# A nanobody against a molybdopterin synthase sulfur carrier subunit

A glutamate on a helix, with other acidic residues nearby, marked the binding site on the molybdopterin synthase sulfur carrier subunit from Planctomycetota. The binder was a 120-residue nanobody. All structures and binding outcomes described here came from computation, and none was measured.

Target sequence: MNIRVIISGRHYDQLGHVPGELSLEEGASVDEALGVIQAALPEGNRLPPSCLVAVSGQHLGTLASHQERTLTEGDELVVIAPVAGG

Starting nanobody: EVQLVESGGGLVQAGGSLRLSCAASGFISSDNWRYWYRQAPGKEREWVAAILSRGNTAYADSVKGRFTISRDNSKNTVYLQMNSLKPEDTAVYYCNVGDASRWYSGDGYWGQGTQVTVSS

Co-folded model of the target and the binder:
Amino acid sequence: MNIRVIISGRHYDQLGHVPGELSLEEGASVDEALGVIQAALPEGNRLPPSCLVAVSGQHLGTLASHQERTLTEGDELVVIAPVAGG
Amino acid sequence: EVQLVESGGGLVQAGGSLRLSCAASGFISSDNWRYWYRQAPGKEREWVAAILSRGNTAYADSVKGRFTISRDNSKNTVYLQMNSLKPEDTAVYYCNVGDASRWYSGDGYWGQGTQVTVSS
Repeated sequence: MNIRVIISGRHYDQLGHVPGELSLEEGASVDEALGVIQAALPEGNRLPPSCLVAVSGQHLGTLASHQERTLTEGDELVVIAPVAGG
Repeated sequence: EVQLVESGGGLVQAGGSLRLSCAASGFISSDNWRYWYRQAPGKEREWVAAILSRGNTAYADSVKGRFTISRDNSKNTVYLQMNSLKPEDTAVYYCNVGDASRWYSGDGYWGQGTQVTVSS
């Protein structure tokens, strides 16, 4: 299945290596998608735990503490990194 | 402490295949996410493949369809089957075991790497 990925944050250039779309196996979770995104970041970079997470308009919480959700074809995963860097 | 040892690298002609192994010397939960990375000379280390807590897999676009990650939990081993190899795949390949409960990679345990060289 394919999902869209949107990452907004202070280090946009570094996050530009993350594809705007992920191909995952059926039944993948939000956590699994976030793990792939984190693995794809340039060496030495990681998303702050306080990033906000939403899927297809549903607000799930932060990277550190969010509601679990199973992804489906065409879902849009949005990660919003805090501007203050935290 | 967990130690990871990669093996199976070597010299292979373009179009050939190799199977890399990553054996762990310690307990790794089936919930830990396992990754392969690679680093070519003069370049940043890049992610190649992941096998996640439920056995779900993911691949970098550059290797999708050619590489397959798998695991054997009874042997505490992760594999990377590399088919249709290209000179661009030449790199040191590293395995990494991350904290599956944390959804992220790049932390945890790293191997020393195994060299893969693909001749044209």

Numbering runs sequentially along each chain, without an antibody scheme. The glutamate, target Glu32, met the binder's CDR2 through a salt bridge from Arg54, a hydrogen bond from Asn56 and packing from Leu52. Binder Trp33, Tyr35, Trp47 and Trp103 lay along the same helix. Each candidate carried mutations in the binder and was compared with the baseline, the best design up to that point.

## Ser105 to Thr

Carrying Ser105 to Thr in CDR3, the binder was predicted to attach about as firmly as before. Serine had only grazed target Gly35, Gln38 and Ala39, and threonine held no lasting contact. The starting design remained the baseline.

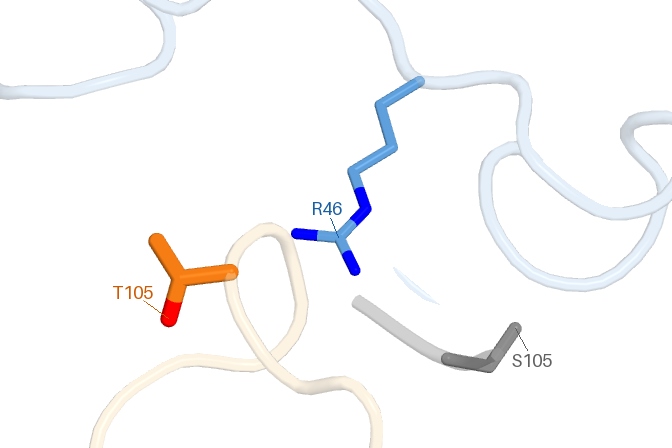
Ser105 to Thr near target Arg46, with the old binder laid onto the new pose, the old side chain gray, the new one orange and target residues blue. Only one of the repeated predictions is pictured each time, with dashes for its possible hydrogen bonds; a bond that most other predictions lack is treated as absent in the text.

## Ala58 to Asp and Tyr104 to Asp

Swapping in Asp at both Ala58 and Tyr104 left a weaker predicted binder. Ala58 in CDR2 had rested on target Val36, while Tyr104 in CDR3 had brushed target Gln38. The candidate could not be placed reliably. Added negative charge may have suited this acidic site poorly, but neither mutation could be blamed separately.

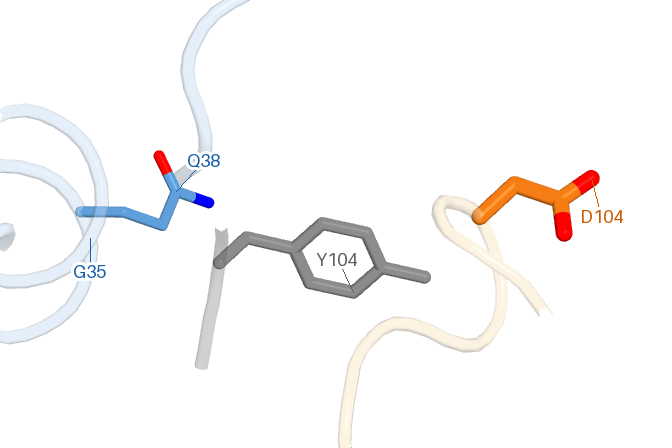
Tyr104 to Asp, laid onto the earlier pose, with target Gly35 and Gln38.

## Tyr35 to Pro

The Tyr35 to Pro candidate was computed to be weaker than the baseline. The CDR1 tyrosine had covered target Ala39, and without it no dependable pose emerged. Proline lacks both the aromatic ring and a backbone NH, so packing or the local fold may have suffered.

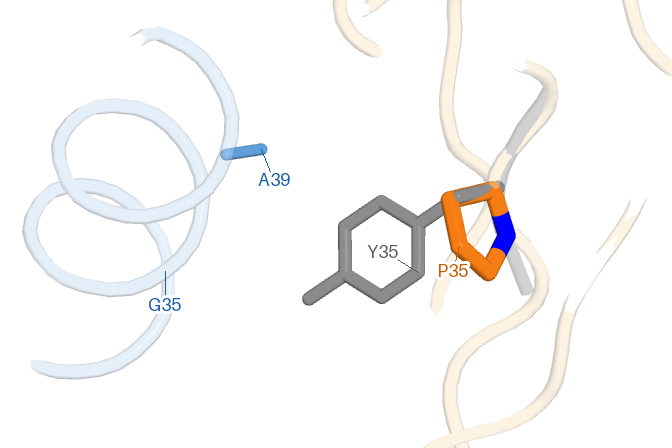
Tyr35 to Pro, laid onto the earlier pose, with target Gly35 and Ala39.

## Leu52 to Val and Gly55 to Asp

Together, Leu52 to Val and Gly55 to Asp appeared neutral for predicted binding. Valine lay against target Glu32 as leucine had, suggesting that a smaller hydrocarbon sufficed. Gly55 had skimmed target Glu25, and aspartate found no regular partner. Neither CDR2 mutation was kept.

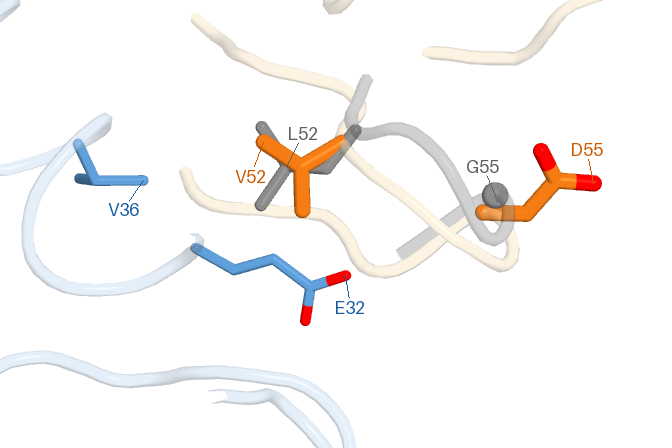
Leu52 to Val and Gly55 to Asp, with target Glu32 and Val36.

## Arg54 to Thr

With Arg54 changed to Thr, the binder was expected to hold about equally well. Arginine's salt bridge to target Glu32 and hydrogen bond to the target Gly27 backbone gave way to a hydrogen bond and packing with Glu32. Binder Trp33 also stopped packing on target Asp31, and binder Asn56 on Glu32. The baseline stood.

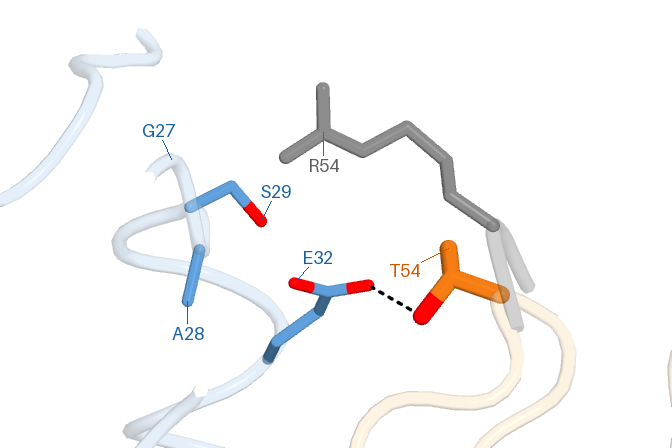
Arg54 to Thr, with target Gly27, Ala28, Ser29 and Glu32.

## Arg54 to Gly

Replacing Arg54 with Gly left an equally good binder, as far as the prediction could tell. Glycine retained none of arginine's contacts, so the salt bridge seemed dispensable, perhaps because exposed ion pairs gain little over contact with water. Arginine stayed in the baseline.

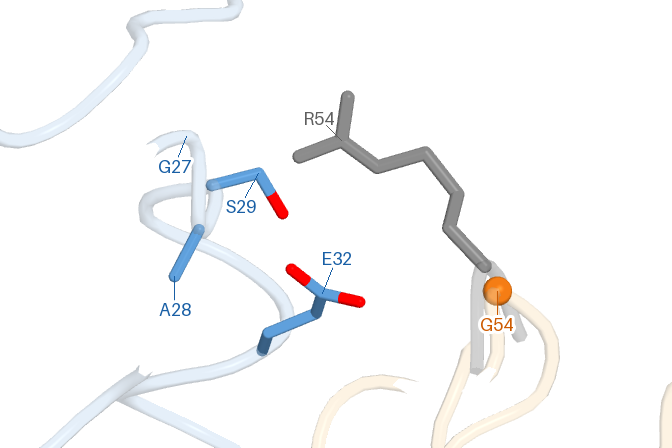
Arg54 to Gly, with target Gly27, Ala28, Ser29 and Glu32.

## Tyr35 to Ile

Relative to the baseline, the Tyr35 to Ile candidate was the weaker modelled binder. Its position on the target was uncertain. Taken with the proline result, this suggested that covering target Ala39 called for tyrosine's reach or flat ring, beyond simple hydrophobicity.

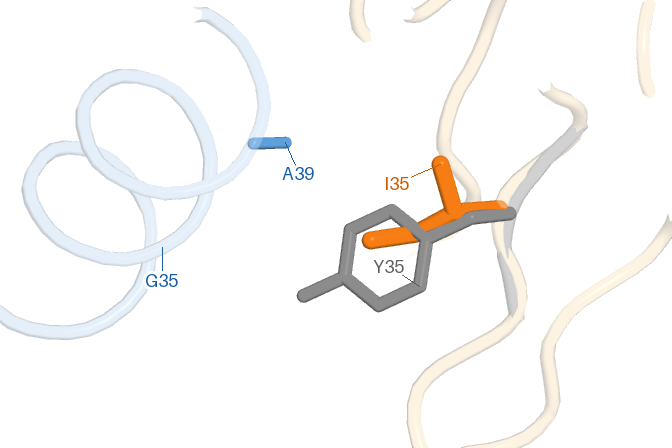
Tyr35 to Ile, laid onto the earlier pose, with target Gly35 and Ala39.

## Gly55 to Tyr

On its own, Gly55 to Tyr appeared to disfavor predicted binding. No trustworthy pose was found, and glycine's faint contact with target Glu25 did not explain the loss. Since aspartate had been tolerated alongside Val52, the difficulty may have been the ring's bulk in this loop.

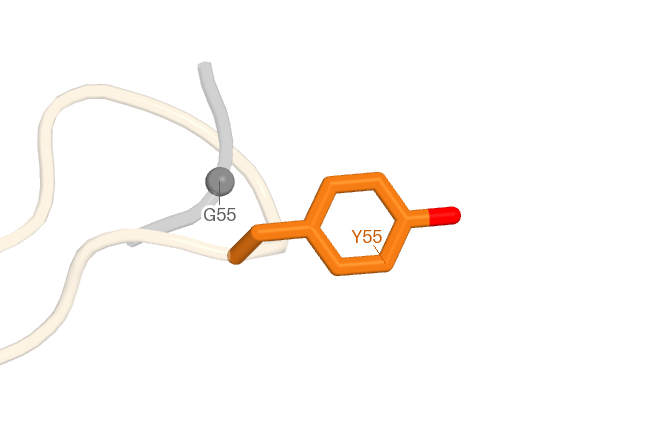
Gly55 to Tyr, with no target residue near enough to be drawn.

## Leu52 to Gln

Carrying Leu52 to Gln, the binder was predicted to attach less firmly. Leucine had leaned on target Glu32, whereas the glutamine candidate had no clear placement. Given the tolerance for valine, this position probably needed a nonpolar side chain. Even glutamate offers a short hydrocarbon stretch to pack against.

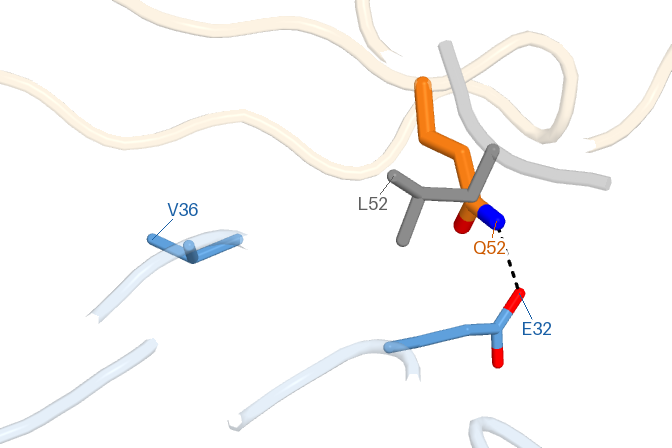
Leu52 to Gln, with target Glu32 and Val36.

## Thr57 to Asn

Swapping Thr57 for Asn left computed binding essentially unchanged. The CDR2 threonine had hydrogen-bonded to target Glu25, while asparagine merely brushed target Leu24 and Glu25. That bond apparently contributed little, and the baseline was retained.

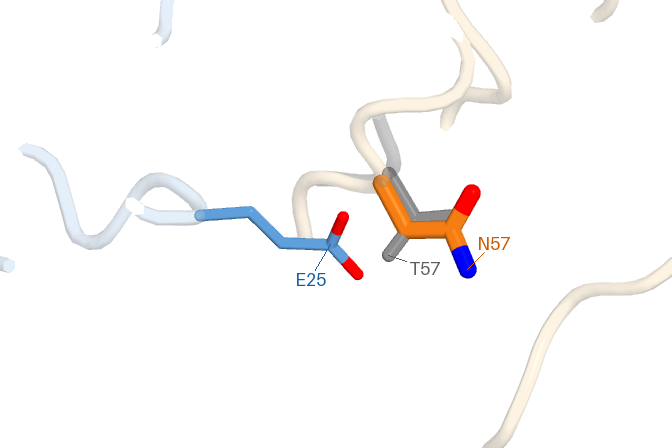
Thr57 to Asn, with target Glu25.

## Ser53 to Asp and Gly55 to Tyr

The candidate combining Ser53 to Asp with Gly55 to Tyr was the weaker binder in the prediction. The original residues had lightly touched target Glu32 and Glu25, respectively, and the new pose was unreliable. Aspartate might have repelled Glu32, but Tyr55 had already been unfavorable alone.

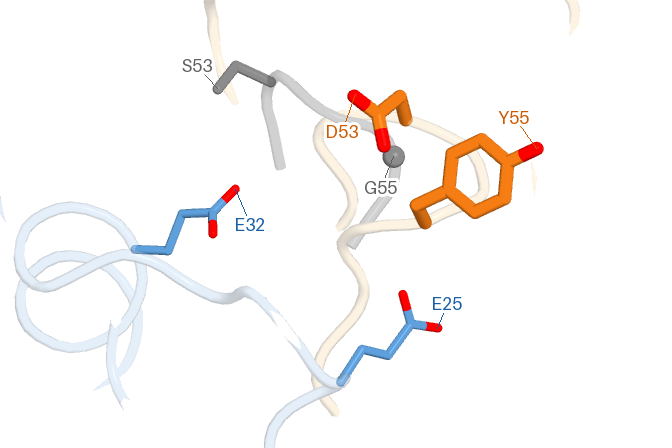
Ser53 to Asp and Gly55 to Tyr, laid onto the earlier pose, with target Glu25 and Glu32.

## Gly55 to Ala and Tyr104 to Arg

As a pair, Gly55 to Ala and Tyr104 to Arg appeared to work against modelled binding. Only marginal contacts with target Glu25 and Gln38 had been at stake, yet no convincing pose resulted. Both charged replacements of Tyr104 had now fared poorly, though each came with another mutation.

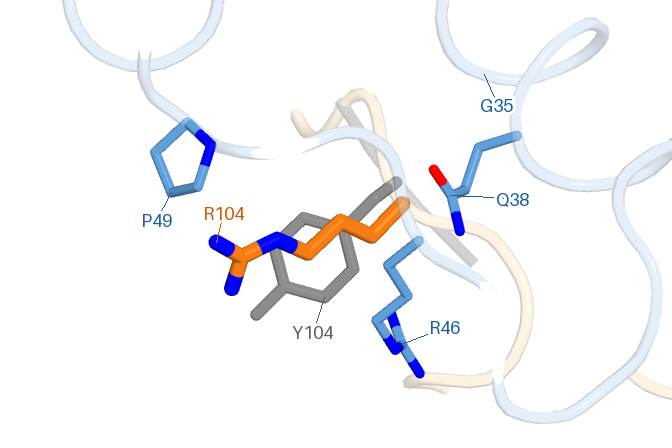
Tyr104 to Arg, with target Gly35, Gln38, Arg46 and Pro49.

## Tyr104 to Trp and Ser105 to Thr

Carrying Tyr104 to Trp and Ser105 to Thr, the binder was predicted to attach far more firmly. Where tyrosine had grazed target Gln38, tryptophan packed on target Pro49, Leu63 and Ala64. Both new residues made backbone hydrogen bonds to target Arg46. Binder Arg45 gained a backbone hydrogen bond to target Glu43, and binder Trp103 a hydrogen bond to target Asp31, while binder Asn56 lost its packing on Glu32.

Thr105 alone had been neutral, which pointed to tryptophan, possibly helped by its neighbor. The larger indole ring plausibly reached a nonpolar patch that tyrosine had left uncovered. This candidate became the baseline.

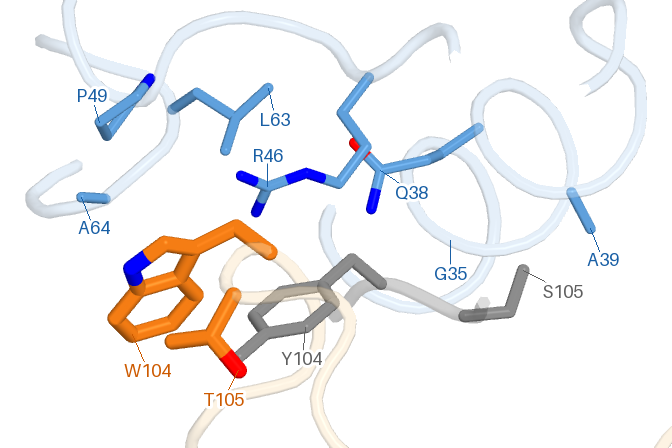
Tyr104 to Trp and Ser105 to Thr, with target residues including Gln38, Arg46, Pro49, Leu63 and Ala64.

## Gly108 to Ser

Exchanging Gly108 for Ser in CDR3 gave a stronger predicted binder. Neither residue had a persistent target contact, but binder Ser53 gained a backbone hydrogen bond to target Glu32, and binder Asn56 packed on that glutamate again. The effect seemed indirect, perhaps through a less flexible loop. The mutation joined the baseline.

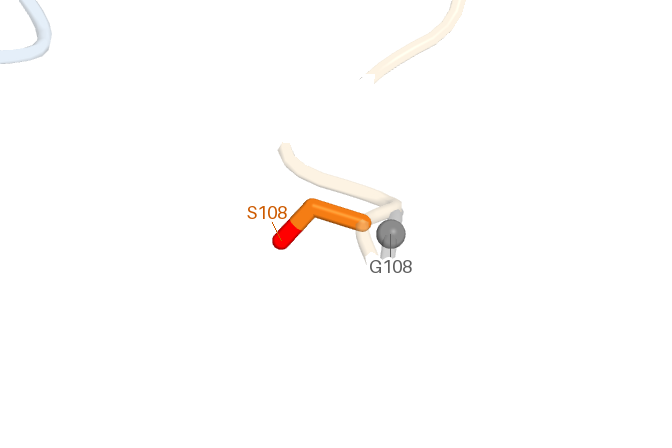
Gly108 to Ser, with no target residue close enough to appear.

## Thr105 to Tyr

Against this baseline, the Thr105 to Tyr candidate was computed to be much weaker. Tyrosine kept the backbone hydrogen bond to target Arg46 and added packing on target Pro49. However, binder Ser53 lost its bond to target Glu32, and binder Trp103 its packing on target Asp31. The ring may have shifted the binder in a way that serine and threonine did not.

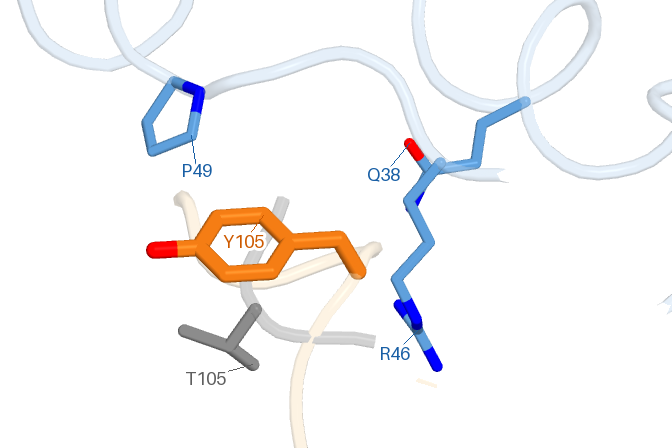
Thr105 to Tyr, with target Gln38, Arg46 and Pro49.

## Asn56 to Arg

Taken alone, Asn56 to Arg appeared to favor predicted binding. Asparagine had packed on and hydrogen-bonded to target Glu32. Arginine formed a salt bridge with it and lay along target Glu25, Gly27 and Ala28, although binder Trp33 lost its packing on target Gly35. A long, positive side chain seemed well matched to this acidic corner, and the mutation was carried forward.

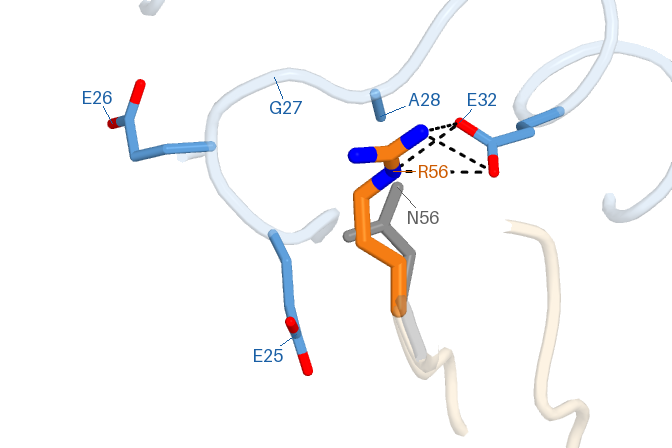
Asn56 to Arg, with target Glu25, Glu26, Gly27, Ala28 and Glu32.

## Arg56 to Met

With Arg56 changed to Met, the binder was expected to hold less firmly. Methionine packed on target Glu25, Ala28 and Glu32 but could form no salt bridge. Binder Trp33 regained target Gly35, while binder Arg45 stopped packing on target Glu43. Length without charge was apparently insufficient, and arginine stayed.

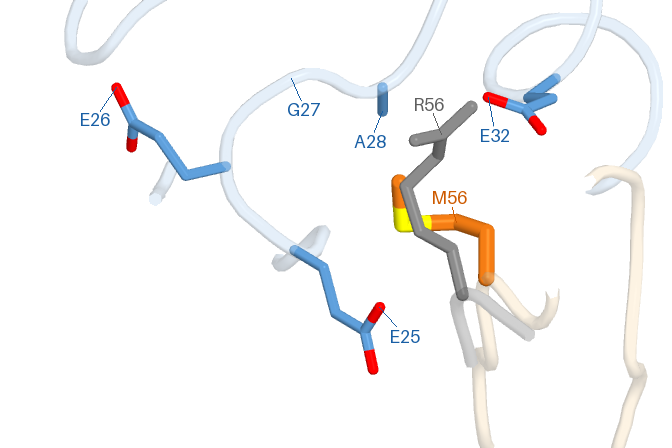
Arg56 to Met, with target Glu25, Glu26, Gly27, Ala28 and Glu32.

## Ser53 to Trp and Arg56 to Lys

Swapping Ser53 for Trp and Arg56 for Lys left a far weaker modelled binder. Both original residues had bonded to target Glu32, and the candidate had no credible pose. Lysine preserved the charge, so tryptophan's bulk or the loss of arginine's flat guanidinium group could have been responsible.

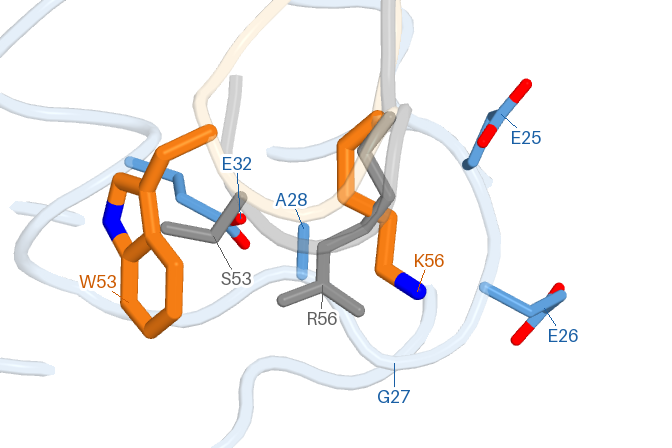
Ser53 to Trp and Arg56 to Lys, with target Glu25, Glu26, Gly27, Ala28 and Glu32.

## Ser53 to Arg

The Ser53 to Arg candidate was predicted to be much weaker than the baseline. It traded the backbone hydrogen bond to target Glu32 for a salt bridge with target Asp31. Binder Arg56 gained hydrogen bonds to the backbone of target Glu26 and Gly27, and binder Trp33 packed on target Gly35, while binder Arg45 lost its packing on target Glu43. These contacts did not readily explain so large a decline, though position 53 may have needed a small, uncharged residue.

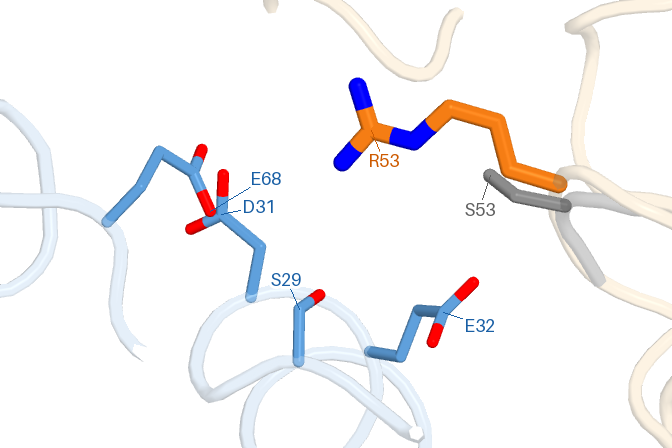
Ser53 to Arg, with target Ser29, Asp31, Glu32 and Glu68.

## The best design

The best design combined Tyr104 to Trp, Ser105 to Thr, Gly108 to Ser and Asn56 to Arg. It was predicted to bind far better than the starting nanobody, with a confidently modelled interface.

Final nanobody: EVQLVESGGGLVQAGGSLRLSCAASGFISSDNWRYWYRQAPGKEREWVAAILSRGRTAYADSVKGRFTISRDNSKNTVYLQMNSLKPEDTAVYYCNVGDASRWWTGDSYWGQGTQVTVSS

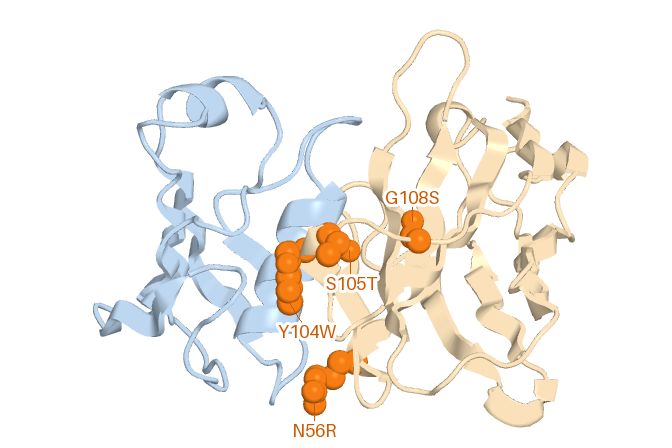
The whole final complex, with the target pale blue, the binder pale orange and the mutated side chains as orange spheres.

## What the target wanted from a binder

The predictions favored aromatic side chains along the target's helix and the nonpolar patch beside it. Binder Trp104 covered target Leu63 and Ala64, and binder Tyr35 covered target Ala39. Other contacts came from residues that were never varied: binder Trp33 on target Asp31 and Glu32, binder Trp47 on target Val36, Ala39 and Ala40, binder Trp103 on target Asp31, Leu34, Gly35, Gln38 and Leu63, and binder Arg45 paired with target Glu43.

Around target Glu32, the predictions favored arginine at binder position 56, a nonpolar residue at 52 and serine at 53. Serine at 108 helped from outside the interface, while positions 54 and 57 tolerated the replacements tried.

They disfavored proline or isoleucine at 35, glutamine at 52, and bulky replacements at 53, 55 and 105. Charge at 58 or 104 was also suspect, though tested only in paired mutations. Positive charge was no general answer to this acidic surface: a salt bridge accompanied a predicted gain at 56, seemed dispensable at 54, and came with a large predicted loss at 53.